Mutations in a minibinder against a phosphopantetheine binding protein

The target was a phosphopantetheine binding protein from Streptomycetaceae, or possibly one domain of it.

Target sequence: MRSDDFGALVAEQLAAMLDELGGPALSPAEILGDERTRNRDLTELGLGSLDWMRLAVRIGNETGLELPQSALVDQGSRTVAGWARALAAVAEPGAPAR

Starting binder sequence: MPNMTREDRLIVKTVRLFVEDEMGLPPEQAARVTEAAYRIAVEGATPEELGIDPDAPDKSEYVIALHLVGQRDDALDYARRNGIRA

Backbone model:
């Protein structure tokens, strides 16, 4: 999955979770199309700590990749753009097979 | 050692169930990592006092549990939304 595809996947999963929680109505396109929104901490988008952790688990199930701990606990990395970069880094071509 | 409040028991139970059900930890391991997180966060224990191996395969679960135990309001809200009771 290419780096741009990870951003779309994270945005799609975020939008679905916001809808489940009754939060702000943000579409994947709105999230991806606004650089400020892509770089906002997930808690600023209406997710509590267990909610964005659940989001991380869903993304792991969808991608088969594991977000690094820094992406989960570091405020500056806990964003749509930050998680897309982290997933792309873990999926980097030429990485040893597991 | 002080008795845990009802609120503390609910938070610990909620985080334990989260790491078990959402993260897929076996129940005994989920209980172990969550109790350690509570002792570190609330009672001032160190990982070394608890015998936590920094290279253990479940290290990330300890870090996550520690973070979530410290998010009291979020844990209580999650418990309410999911019908979790002390």
């Amino acid at each position: 999955m290419r780096s741009d595809d990870f951003g779309a996947l994270v945005a799609e999963q975020l939008a679905a979770m916001l809808d489940e929680l009754g939060g702000p109505a943000l579409s994947p396109a709105e999230i991806l199309g606004d650089e400020r929104t892509r770089n906002r901490d997930l808690t600023e988008l209406g997710l509590g700590s267990l909610d964005w952790m659940r989001l991380a688990v869903r993304i792991g199930n969808e991608t088969g990749l594991e977000l690094p701990q820094s992406a989960l606990v570091d405020q500056g990395s806990r964003t749509v753009a930050g998680w897309a970069r982290a997933l792309a880094a873990v999926a980097e071509p030429g990485a040893p097979a597991r | 050692m002080p008795n845990m409040t009802r609120e503390d028991r609910l938070i610990v139970k909620t985080v334990r169930l989260f790491v078990e059900d959402e993260m897929g930890l076996p129940p005994e391991q989920a209980a172990r990592v969550t109790e350690a997180a509570y002792r570190i966060a609330v009672e001032g224990a160190t990982p070394e006092e608890l015998g936590i191996d920094p290279d253990a395969p479940d290290k990330s679960e300890y870090v996550i549990a520690l973070h979530l135990v410290g998010q009291r309001d979020d844990a209580l809200d999650y418990a309410r939304r999911n019908g979790i009771r002390a």

All structures and effects on binding described here came from computation, and none was measured.

The first design paired E22W with M23L in binder helix 1, and predicted binding was weaker than for the parent sequence, meaning the best design so far (here, the starting one). E22 had rested against target R54 and formed a salt bridge with it, while M23 only grazed target V57. The mutant could not be placed reliably on the target, so its contacts were unknown. Losing the charge pair was a plausible cause, though M23L may have contributed.

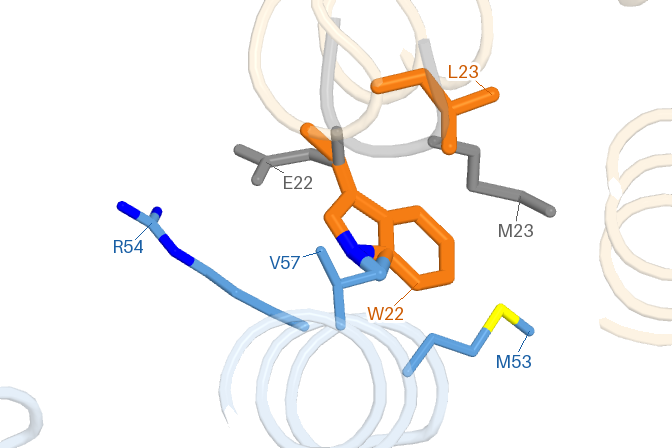
E22W and M23L near target M53, R54 and V57, with old side chains in gray, new ones in orange and target residues in blue. Only one of the repeated predictions is pictured each time, with dashes for its possible hydrogen bonds; the description keeps to bonds found in a majority of the models.

With E22F alone, predicted affinity fell. Phenylalanine can lie against an arginine, but it lacks the negative charge that E22 offered target R54. No dependable binding geometry emerged, and the result suggested that an aromatic ring was a poor substitute for the salt bridge.

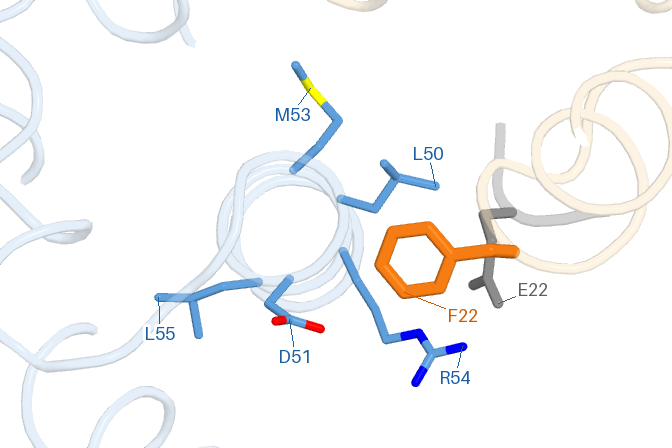
E22F laid onto the parent's pose, with target L50, D51, M53 and R54.

H67L, in binder helix 3, was computed to be unfavorable. The histidine had packed against target W52, and the leucine's position was uncertain. Leucine is neither flat nor polar, so it may have fitted less well among the neighboring side chains of this parent sequence.

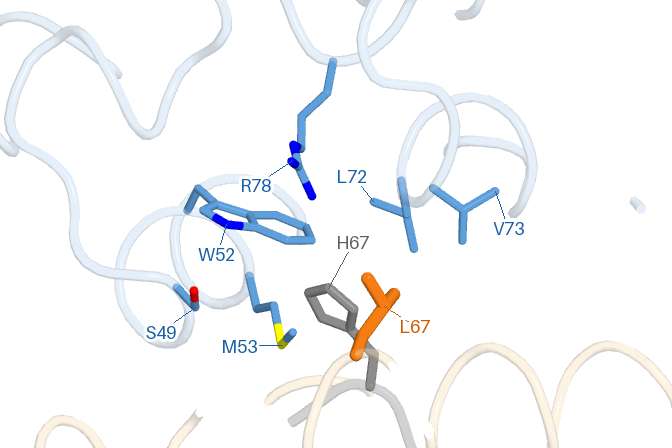
H67L with target W52, M53, L72 and V73.

A design combining H67Q and D74V ranked lower. Besides replacing the ring that met target W52, it removed an aspartate in binder helix 4 that had nestled against target G48 and S49, hydrogen bonding to the serine's backbone and side chain. A valine side chain cannot make those bonds. That offered a likely explanation, but with paired mutations and no trustworthy model of the complex, the cause stayed open.

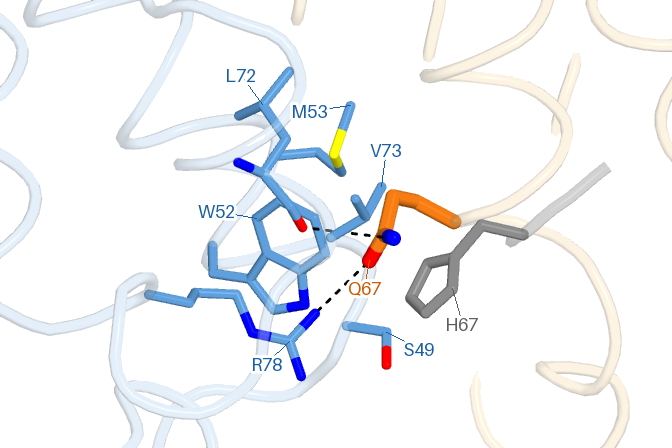
H67Q with target S49, W52, M53 and V73.

Predicted affinity was lower for F18L together with D74S. In binder helix 1, F18 had spread its ring across target L50, M53 and R54. Leucine keeps the hydrophobic character but offers less surface, while serine is shorter than aspartate and uncharged, and might not reach target S49. Either change could have mattered, and the new contacts were unresolved.

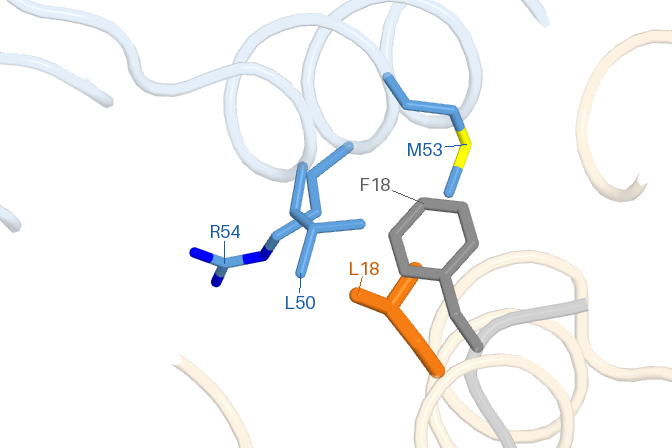
F18L with target L50, M53 and R54.

When H67S was joined with D74M, predicted binding was weaker. Serine offers little of the surface that binder H67 had presented to target W52, and methionine is a poor replacement for a carboxylate accepting hydrogen bonds from target S49. These were chemical inferences only, since the binder settled into no clear orientation.

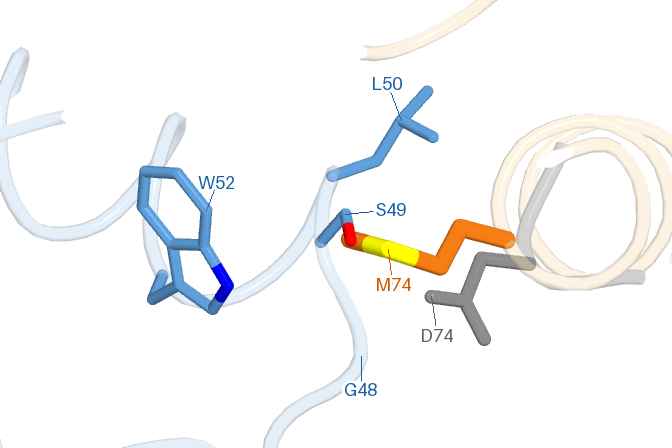
D74M laid onto the parent's pose, with target G48, S49, L50 and W52.

E35R, in binder helix 2, left predicted affinity about the same. Neither the glutamate nor the arginine made lasting contact with the target, which probably explained why even a charge reversal was tolerated. The mutation was not carried forward.

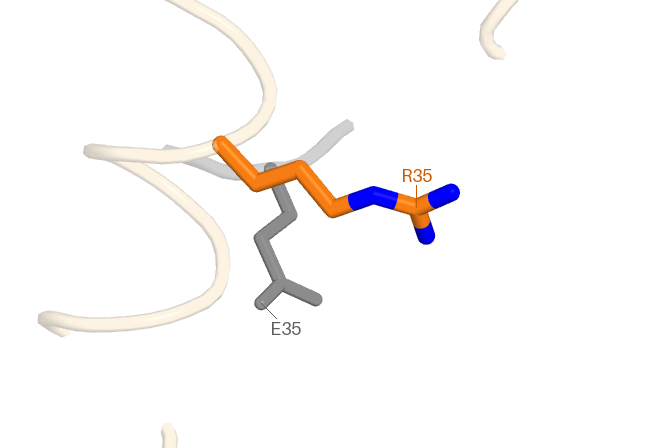
E35R, with no target residue close enough to be drawn.

The pair E22M and L68I was computed to be unfavorable. Methionine could not preserve the salt bridge from E22 to target R54. L68, in binder helix 3, had lain against target S49 and L50, and isoleucine, which branches nearer the backbone, may have altered that fit. The complex was too uncertain to show this, and the lost charge alone might have sufficed.

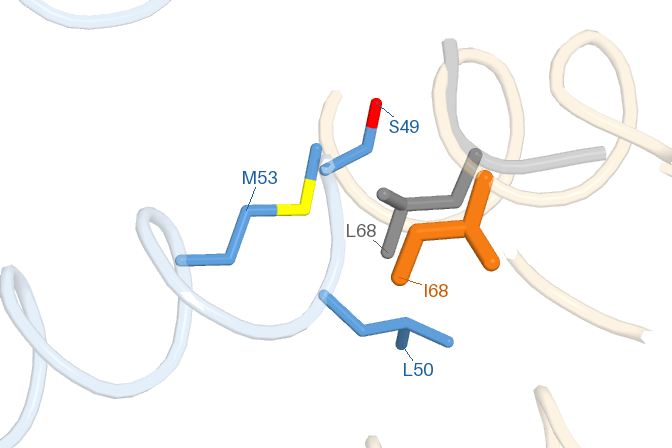
L68I with target S49, L50 and M53.

With A75V in binder helix 4, the design ranked about level with the parent sequence. Alanine had only brushed target L50, whereas the larger valine packed against it. The added hydrophobic contact brought no evident benefit, and alanine was retained.

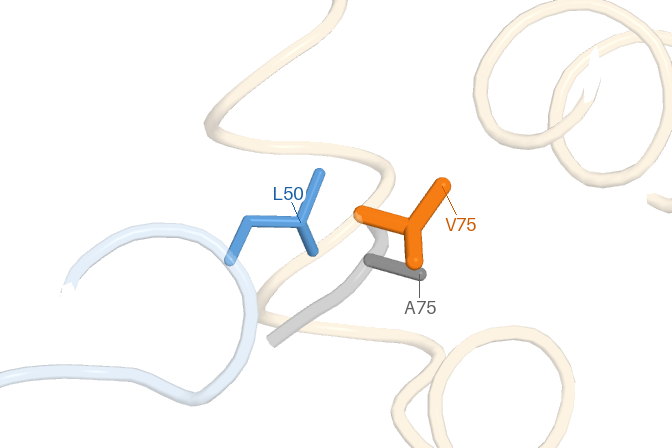
A75V with target L50.

S60N and Y78Q came next, and predicted affinity fell. S60, in binder helix 3, had touched target Q69. Y78, in helix 4, had leaned on target L50 and R54 and hydrogen bonded to the arginine. Glutamine can form hydrogen bonds but lacks tyrosine's broad ring, so lost packing was a reasonable guess. The mutant's placement was unreliable, however, and neither mutation was tested alone.

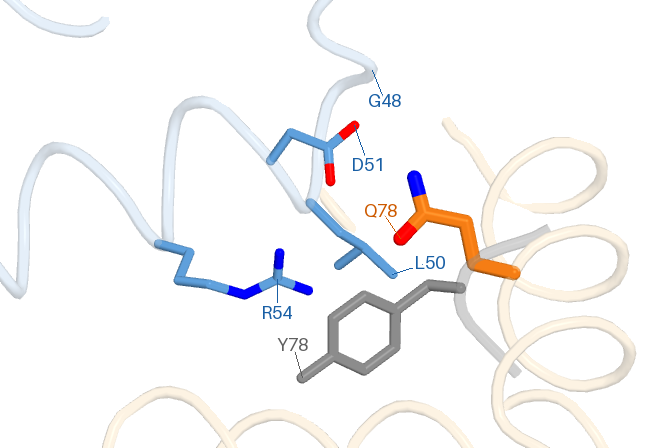
Y78Q with target G48, L50, D51 and R54.

For Q29R, in binder helix 2, predicted binding was weaker. Q29 had made no persistent contact with the target, and the arginine variant yielded no convincing bound arrangement. The contacts did not explain this result.

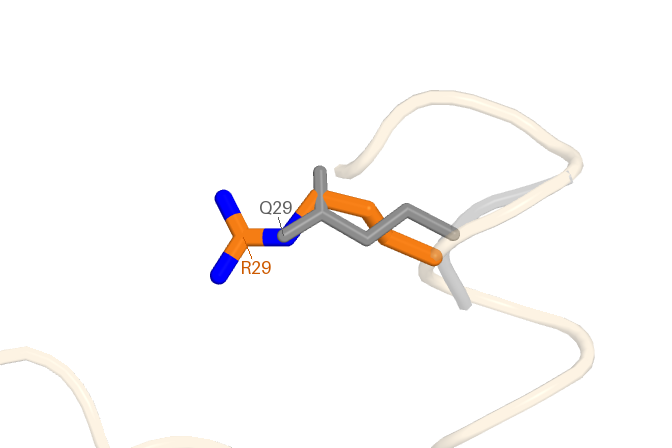
Q29R, with no target residue near enough to appear.

The F18Y design ranked lower than the parent sequence. Tyrosine adds only a hydroxyl to the ring that had sat against target L50, M53 and R54. That group may have crowded the site or been buried without a hydrogen bonding partner, although the modelled complex was too doubtful to distinguish these possibilities.

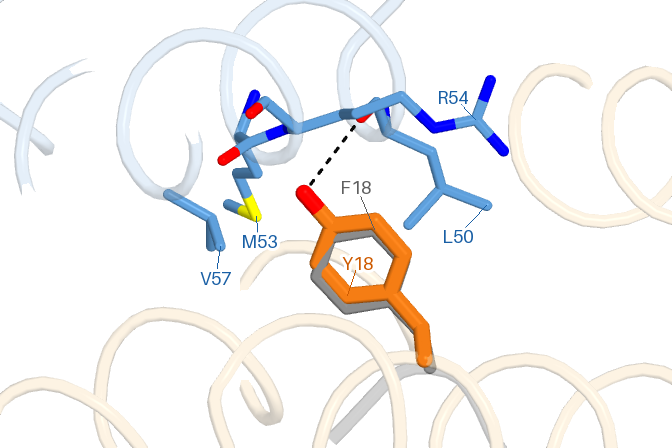
F18Y with target L50, M53, R54 and V57.

R81F, in binder helix 4, gave a lower predicted affinity. The arginine had formed a salt bridge with target D51, which a neutral ring cannot do. Where the phenylalanine would sit was unclear, but the outcome suggested that this acidic spot preferred a positive partner.

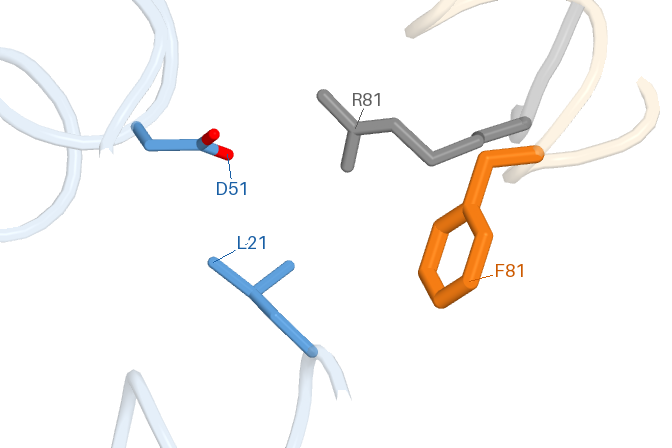
R81F with target L21 and D51.

Combining E22I with D74Q was computed to be unfavorable. Both mutations removed a negative charge from the binder, one facing target R54 and the other target S49. Isoleucine cannot form a salt bridge, and glutamine, though polar, may have been too long to reproduce the aspartate's hydrogen bonds. No reliable structure was available to check either idea.

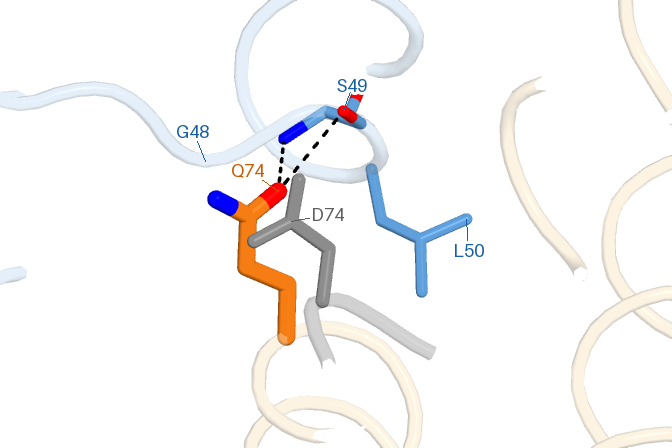
D74Q with target G48, S49 and L50.

With G70V in binder helix 3, predicted affinity rose, and this design became the parent sequence. Neither residue was in steady contact with the target, so direct contacts did not account for the gain. Replacing a flexible glycine might have restricted the backbone or adjusted how the helix packed within the binder. Nearby, binder H67 now lay against target V73 instead of W52.

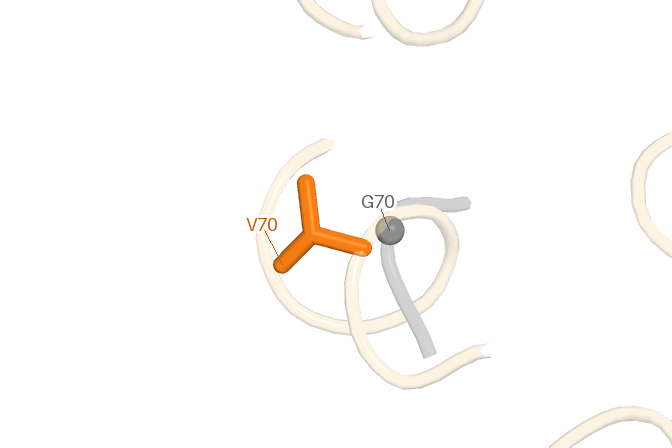
G70V, with no target residue within drawing distance.

Adding E22D and R81Y to the parent sequence, which now carried V70, made predicted binding far weaker. E22 had been paired with target R54, and R81 with target D51. Aspartate keeps the negative charge on a shorter side chain, while tyrosine gives up the positive charge altogether. Both salt bridges may therefore have suffered, but the binding mode was undetermined and the share of each mutation unknown.

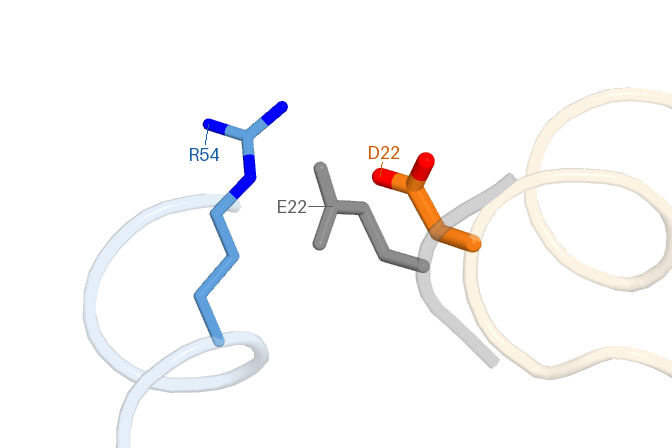
E22D with target R54.

I64Q and H67F, both in binder helix 3, were together computed to be favorable. I64 had packed against target M53, and the glutamine traded that contact for a hydrogen bond to target Q69. F67 kept the histidine's contact with target V73 and also reached W52. An amide facing an amide and a nonpolar ring facing hydrophobic side chains both made chemical sense, though neither could be credited separately. Both mutations joined V70 in the parent sequence.

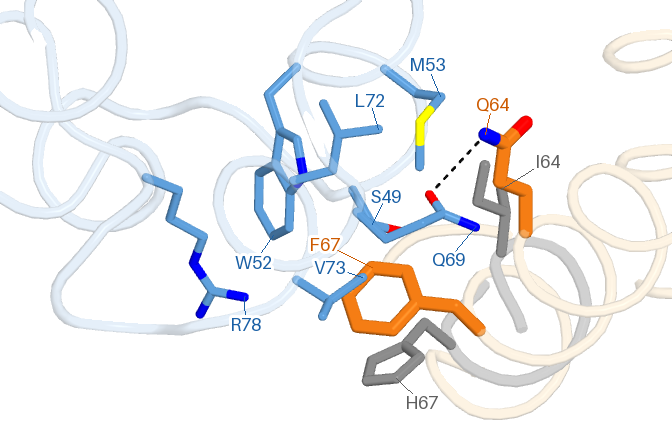
H67F and I64Q with target W52, M53, Q69 and V73.

After D74K, predicted affinity fell sharply. The aspartate had still been tucked against target G48 and S49, hydrogen bonded to the serine's backbone and side chain. Lysine is longer and positive, and its side chain donates hydrogen bonds rather than accepting them. Its position could not be established, but like the earlier substitutions here it pointed to a preference for a compact, negatively charged acceptor.

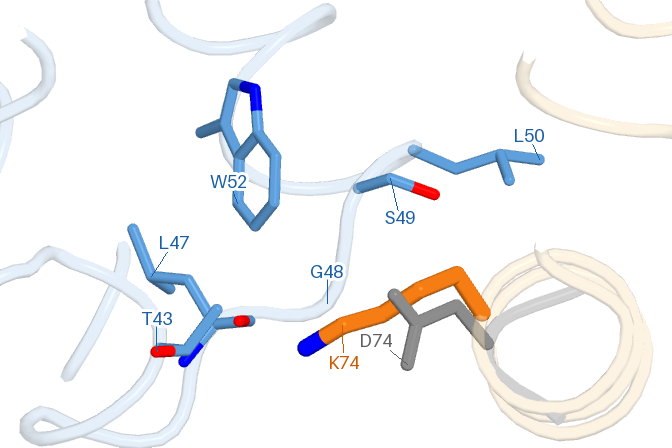
D74K laid onto the parent's pose, with target L47, G48, S49 and L50.

Q64N with F67L made predicted binding far stronger, and both were kept. The shorter N64 preserved the hydrogen bond to target Q69 while also packing against M53. L67 stayed on target V73 but gave up W52. Elsewhere, binder M23 came to rest against target M53, and binder D74 lost its hydrogen bond to the S49 side chain while holding the one to the backbone. The smaller side chains may have let the binder settle more snugly around target M53. Leucine at position 67 had ranked lower in the starting sequence, so either its effect depended on N64 or V70, or the asparagine outweighed its cost.

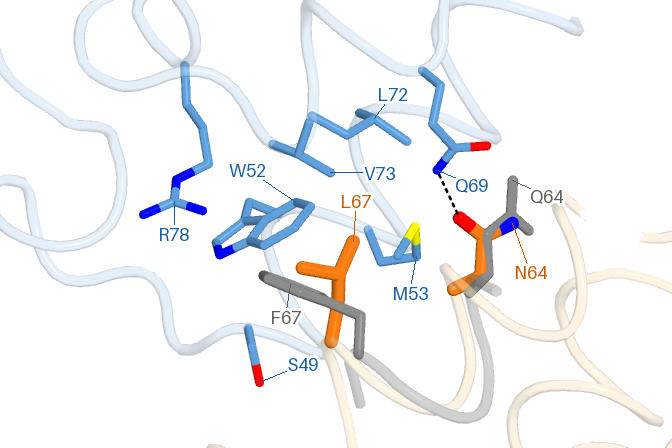
F67L and Q64N with target W52, M53, Q69 and V73.

That design was the best overall. It differed from the start by I64N, H67L and G70V, ranked far higher, and had an interface that was predicted with confidence.

Final binder sequence: MPNMTREDRLIVKTVRLFVEDEMGLPPEQAARVTEAAYRIAVEGATPEELGIDPDAPDKSEYVNALLLVVQRDDALDYARRNGIRA

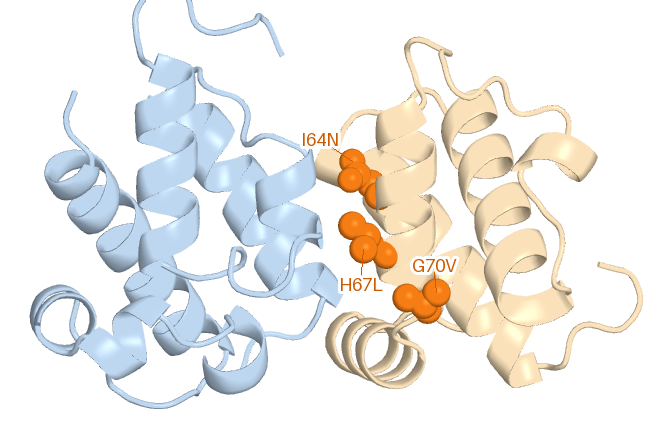
The whole final complex, with the target in pale blue, the binder in pale orange and the side chains that differ from the start as orange spheres.

Taken together, the predictions favored a binder that covered target L50 and M53 with hydrophobic side chains. Binder F18 and L68 met both, M23 added to the cover of M53, and Y78 lay across target L50 and R54 while hydrogen bonding to the arginine. The clearest evidence was for phenylalanine at position 18, where even an added hydroxyl was computed to be unfavorable. Binder M23, L68 and Y78 were changed only alongside other residues, so their individual importance was less certain.

Around that patch, the predictions favored matched polar partners: binder E22 for target R54, binder R81 for target D51, and binder D74 for the backbone of target S49. Along helix 3, the best combination was a short amide at 64 reaching target M53 and Q69, leucine at 67 against target V73, and valine at 70, despite its lack of steady contact. Binder V63 and Q71, which touched target Q69 and S49 respectively, were never varied.

The main thing to avoid was trading the charged residues at binder positions 22, 74 and 81 for hydrophobic or aromatic ones, or reversing the charge at 74. Every design that altered one of them ranked lower, so the predictions favored keeping them in place while adjusting the fit of helix 3.